A surface that mixes histidines and basic side chains with a few nonpolar groups poses a problem of balance: a binder must replace the water around the polar groups it covers while also fitting their shape. Dynein assembly factor with WD repeat domains 1 presents such a site, spread over loops and strands, to a nanobody. Structures and outcomes here are all computed, so statements about binding are predictions without measured affinities behind them.

Target sequence: MDKTCKIWDTAMGKCVGNLRGHDDEILDVVFDFTGQFITLASADSSARVYNAVTHHCICKLDGHAGEILKISFNPQGTKLLTASADKTAKVWDPKSGTCLQTLEGHTDEIFSCAFNYEGDTVITGSKDNTCRIWR

Starting nanobody: QVQLVQSGGGLVQAGGSLRLSCAASVRLDDGWAAGWYRQAPGKQRELVADINDEGKTFYADSGKGRFTISRDNAKNTVYLQMNRLKPEDTAVYYCHAGDLDDDDDEAWGQGTQVTVSS

Predicted complex (target, then binder):
Amino acid sequence: MDKTCKIWDTAMGKCVGNLRGHDDEILDVVFDFTGQFITLASADSSARVYNAVTHHCICKLDGHAGEILKISFNPQGTKLLTASADKTAKVWDPKSGTCLQTLEGHTDEIFSCAFNYEGDTVITGSKDNTCRIWR
Amino acid sequence: QVQLVQSGGGLVQAGGSLRLSCAASVRLDDGWAAGWYRQAPGKQRELVADINDEGKTFYADSGKGRFTISRDNAKNTVYLQMNRLKPEDTAVYYCHAGDLDDDDDEAWGQGTQVTVSS
């Protein structure tokens, strides 16, 4: 895995952009629901939010103490969810980079997370062999 | 190290206009993007408008249709023209510039108050 994210025009099959800023491997990438923002999750324990039009890094999601293994937007595009090897998940404001909530309880790495359709419930999957439901 | 110096801002009546300026110590047309953010009291900072080195622009919904971002490459300056201002636009406005090839090479301006009276 390289340290960059390439943006492709699917109609033309062309690389139309390249996002470069993380110090380590990119482990996940996600668009928000509108396609206006891209978030990269990295082994460097951070995530970064980019403007999909200008490619400007608009904020950085710092605070995890381990690799970020999964990242997800709520369906409304107003919150980001990160799952980390540090055994926590975090909920973030993607516009400011503010950590809104830390989900503590798992005893091993969290490798998967998602919002429900309504955006009011989170699930997490961990190497501790449990799935947790958070409200 | 990149330096950003803001000017403009101040008190204006609702419906009025202001132009914010942000002068940079690096060439913004050479691999940089710059944008404007605002933070109202008690709220999180939010993106208002953004422009890259190719001149592509982005506008957040809060100012779309009323705000225009532009760049003067000769002066190495980014502008935010704000028209039809509303009291809800009252905030501290910050410019931000970032190297498109190195996210850690970035800077914020010092901030300028915009106050829109009703």

Numbering is sequential along each chain, not by an antibody scheme, and replacements are always in the binder.

## Variant 1: positions 33, 52 and 100

With p.Ala33Arg, p.Asn52Gln and p.Leu100Ser, the variant scores far below the starting design. The original residues, one from each CDR, rest against target His56, Thr54 and His55, respectively. The variant cannot be placed reliably, and although a bulky arginine might crowd His56, no single replacement can be blamed.

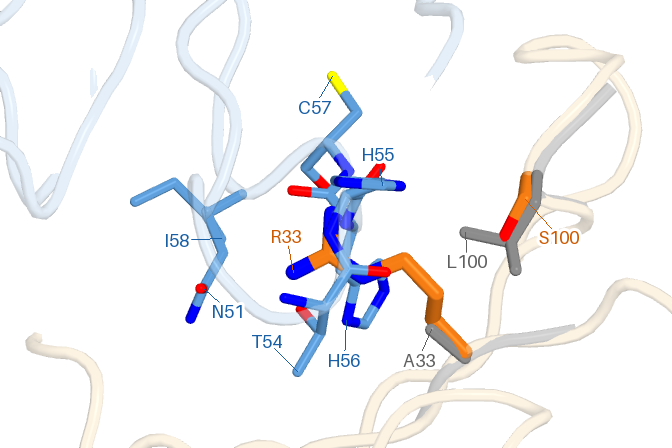
Binder p.Leu100Ser and p.Ala33Arg overlaid on the earlier pose near target Thr54, His55 and His56, with old side chains gray, new ones orange and target residues blue. Only one of the repeated predictions is pictured each time, with dashes for its possible hydrogen bonds; the discussion ignores those that don't recur across predictions.

## Variant 2: positions 34, 56 and 103

Combining p.Ala34Val, p.Lys56Glu and p.Asp103Pro gives a predicted gain, and all three are carried forward. Binder positions 34 and 56 only graze the target, before and after. In CDR3, Asp103 forms a salt bridge with target Arg48 and hydrogen bonds with Tyr50 and Lys60. Pro103 gives these up, still lies against target Gly21, Arg48 and Cys57, and reaches Arg20.

Binder Asp101 also settles against Arg20, while binder Asp50 loses its bond to target Asn51 and binder Glu106 its pairing with Lys60. Proline may stiffen this acidic loop usefully, but its contribution is not isolated.

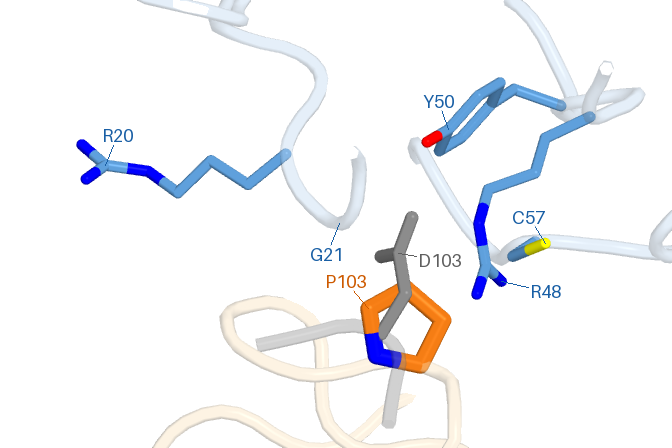
Binder p.Asp103Pro beside target Arg20, Gly21, Arg48 and Cys57.

## Variant 3: position 104

The replacement p.Asp104Glu leaves the score about level with the best design so far and is not kept. The longer CDR3 acid pairs with target Lys60 as well as Arg48. Exposed salt bridges compete with water, which may explain why another adds little.

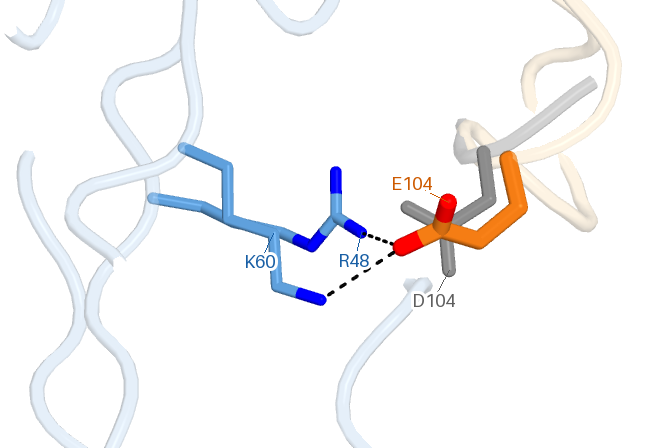
Binder p.Asp104Glu with target Arg48 and Lys60.

## Variant 4: positions 57, 98 and 104

Together, p.Thr57Tyr, p.Gly98Pro and p.Asp104Glu are far inferior by the score. Binder position 57 stays peripheral, Glu104 again bridges target Arg48 and Lys60, and binder Pro98 and Tyr37 now press on target His56. Since Glu104 alone is neutral, suspicion falls on the other replacements, perhaps on proline restricting a backbone that glycine leaves flexible.

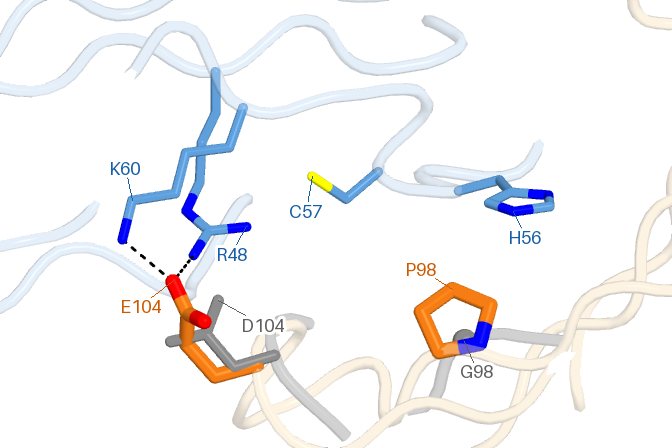
Binder p.Asp104Glu and p.Gly98Pro with target Arg48, His56, Cys57 and Lys60.

## Variant 5: position 100

A predicted loss follows p.Leu100Tyr. Both side chains lie against target His55, but binder Asp101 no longer nestles against target Arg20. The larger ring may shift this part of CDR3.

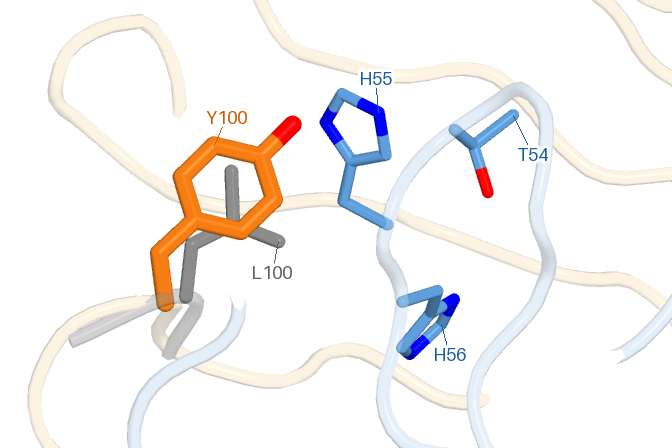
Binder p.Leu100Tyr beside target Thr54, His55 and His56.

## Variant 6: position 50

The variant with p.Asp50Glu scores below the best design so far. This CDR2 acid keeps its hydrogen bonds to target Thr54 and His56 and adds one to Asn51, while binder Leu100 moves from target His55 to His56. The extra methylene seems to disturb the fit more than the new bond repays.

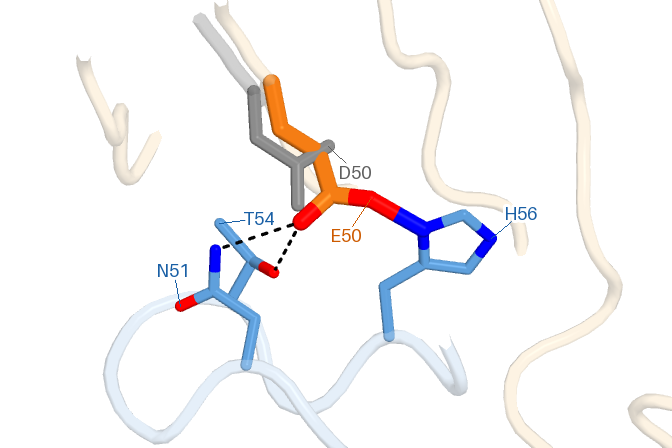
Binder p.Asp50Glu with target Asn51, Thr54 and His56.

## Variant 7: positions 34, 100 and 101

The set p.Val34Ala, p.Leu100Tyr and p.Asp101Glu brings a large predicted loss. Binder Ala34 stays marginal, Glu101 preserves the salt bridge to target Arg20, and Tyr100 adds a hydrogen bond to the target's Thr54 backbone. Tyr100 is already unfavorable alone, but the contacts do not explain the steeper fall.

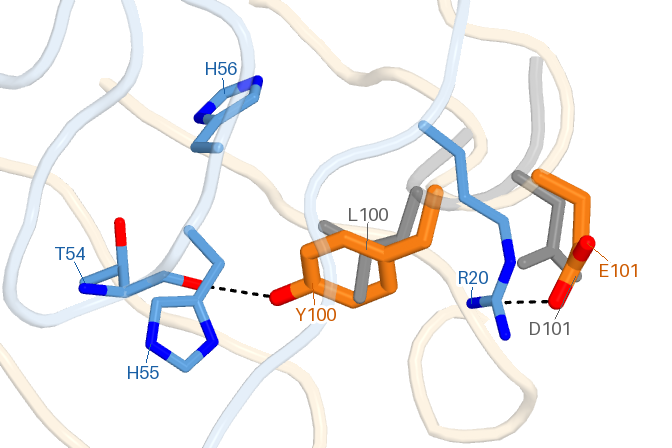
Binder p.Leu100Tyr and p.Asp101Glu near target Arg20, Thr54 and His55.

## Variant 8: positions 50, 96 and 103

With p.Asp50Leu, p.His96Gly and p.Pro103Asp, the score drops far. Binder Asp50 and His96 both hydrogen-bond to target His56, which neither new side chain can do, and Pro103 reverts to its starting identity. No dependable pose emerges, plausibly because His56 loses both partners.

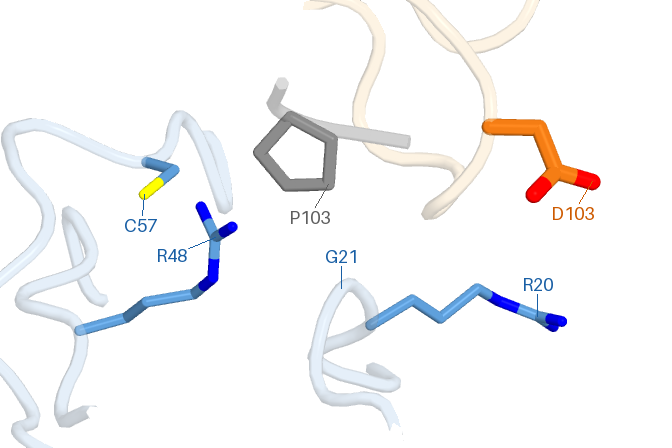
Binder p.Pro103Asp superimposed on the earlier pose near target Arg20, Gly21, Arg48 and Cys57.

## Variant 9: position 50

On its own, p.Asp50Ser is far inferior by the score. The binding geometry becomes uncertain. Serine is shorter and uncharged, and its hydroxyl probably cannot serve target Thr54 and His56 as the carboxylate does.

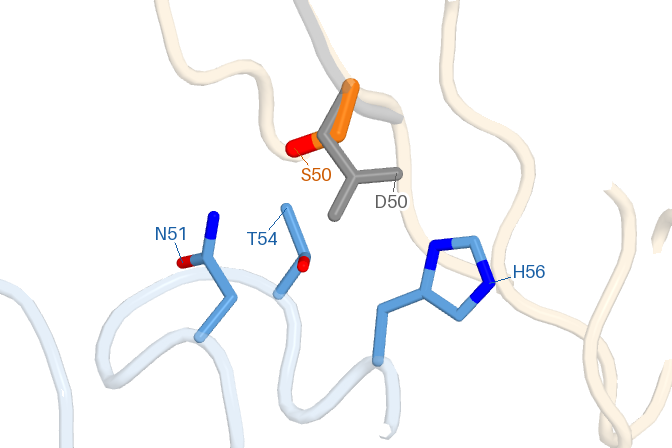
Binder p.Asp50Ser overlaid on the earlier pose at target Asn51, Thr54 and His56.

## Variant 10: positions 33, 50 and 57

A large predicted loss accompanies p.Ala33Gly, p.Asp50Arg and p.Thr57Asn. The replacements remove a methyl group lying against target His56, reverse the charge facing Thr54 and His56, and alter a peripheral binder residue. The pose is unresolved; charge reversal is a likely cause, though not separable here.

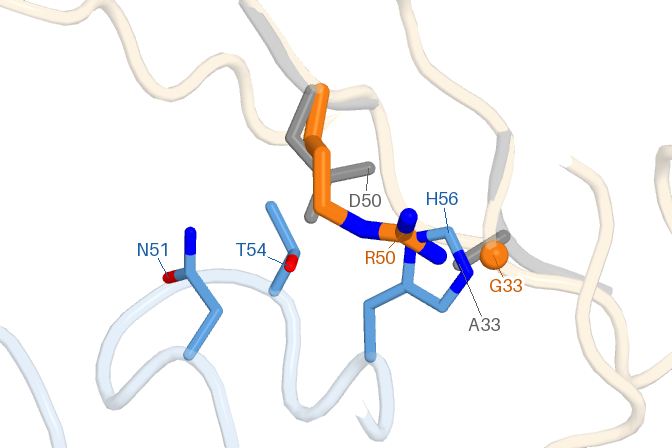
Binder p.Asp50Arg and p.Ala33Gly superimposed on the earlier pose near target Asn51, Thr54 and His56.

## Variant 11: position 50

The replacement p.Asp50Lys scores far below the best design so far. A long, positive hydrogen-bond donor takes the place of a compact acceptor at target Thr54 and His56, and no trustworthy arrangement results. Both length and charge seem to matter.

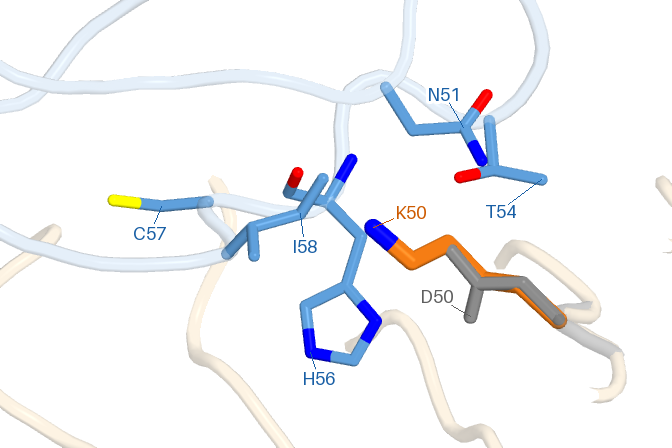
Binder p.Asp50Lys overlaid on the earlier pose near target Asn51, Thr54 and His56.

## Variant 12: positions 50, 98 and 100

Joining p.Asp50Leu, p.Gly98Ser and p.Leu100Gly produces a steep predicted loss. The binder gives up its carboxylate at target Thr54 and His56, gains a side chain near His56 and loses the one against His55. Its placement is doubtful, and any of these changes could contribute.

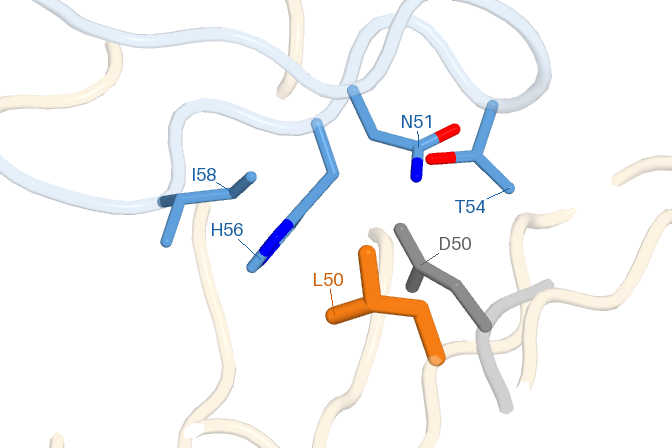
Binder p.Asp50Leu near target Asn51, Thr54, His56 and Ile58.

## Variant 13: positions 33, 34 and 104

The variant carrying p.Ala33Ser, p.Val34Asn and p.Asp104Met is far inferior by the score. Binder Ser33 and Tyr37 gain hydrogen bonds to target His56, while binder Asp50 and His96 lose theirs. Binder Asn34 stays marginal, and Met104 cannot keep the salt bridge to target Arg48. New framework contacts with target Ile58 and Thr98 apparently do not compensate.

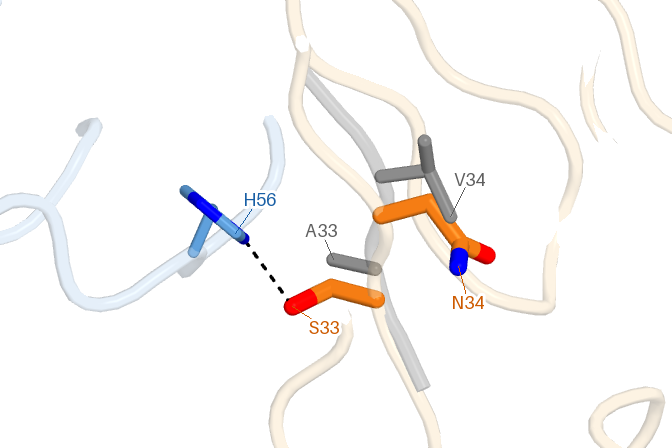
Binder p.Ala33Ser and p.Val34Asn beside target His56.

## Variant 14: position 51

Neither a clear predicted gain nor a loss comes from p.Ile51Asn, which is not adopted. Both CDR2 side chains merely brush target Thr54, so the change in polarity probably matters little to the interface.

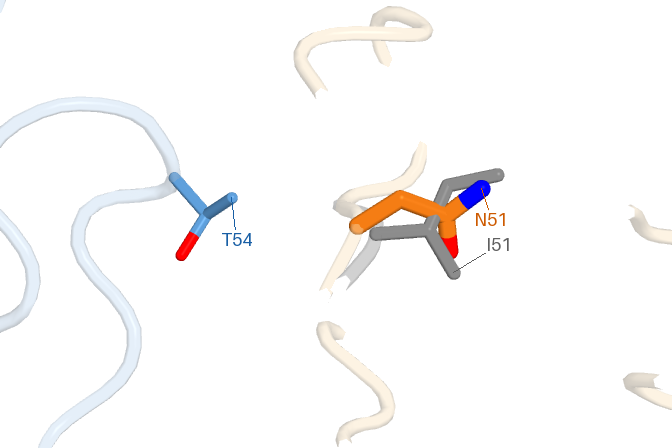
Binder p.Ile51Asn beside target Thr54.

## Variant 15: position 98

With p.Gly98Lys, the variant falls far below the best design so far. Binder Gly98 only skims target His56, yet lysine leaves no credible pose. The position may lack room for a side chain or need glycine's backbone freedom, consistent with the poor variants containing proline or serine there.

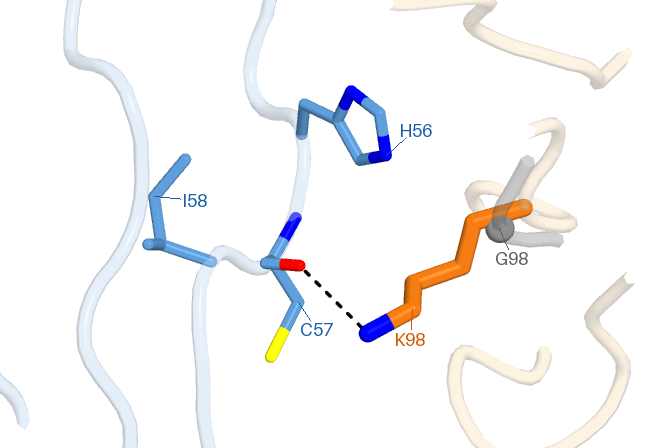
Binder p.Gly98Lys near target His56, Cys57 and Ile58.

## Variant 16: position 96

The replacement p.His96Arg is superior by the score and is kept. Arginine preserves this CDR3 position's packing and hydrogen bonding with target His56 and also reaches the backbone of Cys57. The backbone of binder Gly98 now bonds to His56, although binder Phe58 leaves target Phe37. A longer donor appears to fasten the binder more fully to this target loop.

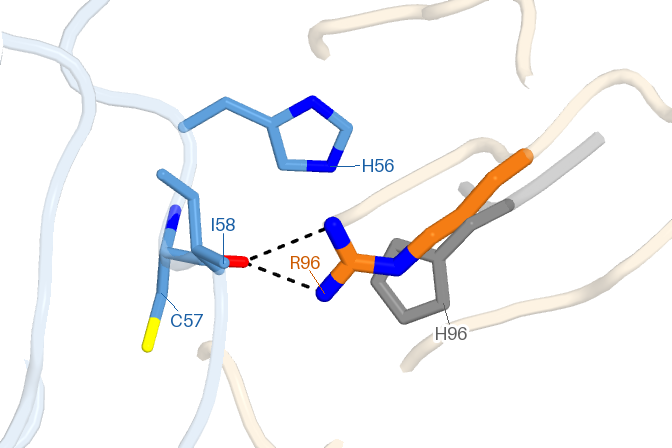
Binder p.His96Arg with target His56, Cys57 and Ile58.

## What the target asks of a binder

The best design overall carries p.Ala34Val, p.Lys56Glu, p.His96Arg and p.Asp103Pro. It scores far above the start, with moderate confidence in its predicted interface.

Final nanobody: QVQLVQSGGGLVQAGGSLRLSCAASVRLDDGWAVGWYRQAPGKQRELVADINDEGETFYADSGKGRFTISRDNAKNTVYLQMNRLKPEDTAVYYCRAGDLDDPDDEAWGQGTQVTVSS

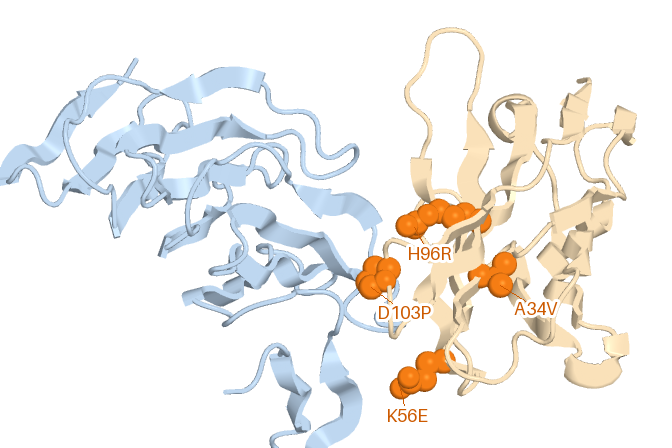
The final complex, with the target pale blue, the binder pale orange and side chains that differ from the start as orange spheres.

The predictions favor a precise fit around target Thr54, His55 and His56. That means a short carboxylate at binder position 50, arginine over histidine at 96, glycine at 98 and leucine over tyrosine at 100. Binder Ala33, Asn52 and Phe58 complete this patch, though none is tested alone.

At the basic patch, the favored design pairs binder Asp101 with target Arg20 and binder Asp104 with Arg48, where glutamate serves about equally. Binder Pro103 packs against both arginines, but its benefit cannot be separated from those of Val34 and Glu56.

The predictions argue against lengthening, neutralizing or reversing the charge of binder Asp50, and against bulk at position 98. They also caution against collecting hydrogen bonds and salt bridges for their own sake, since several variants add them without scoring higher.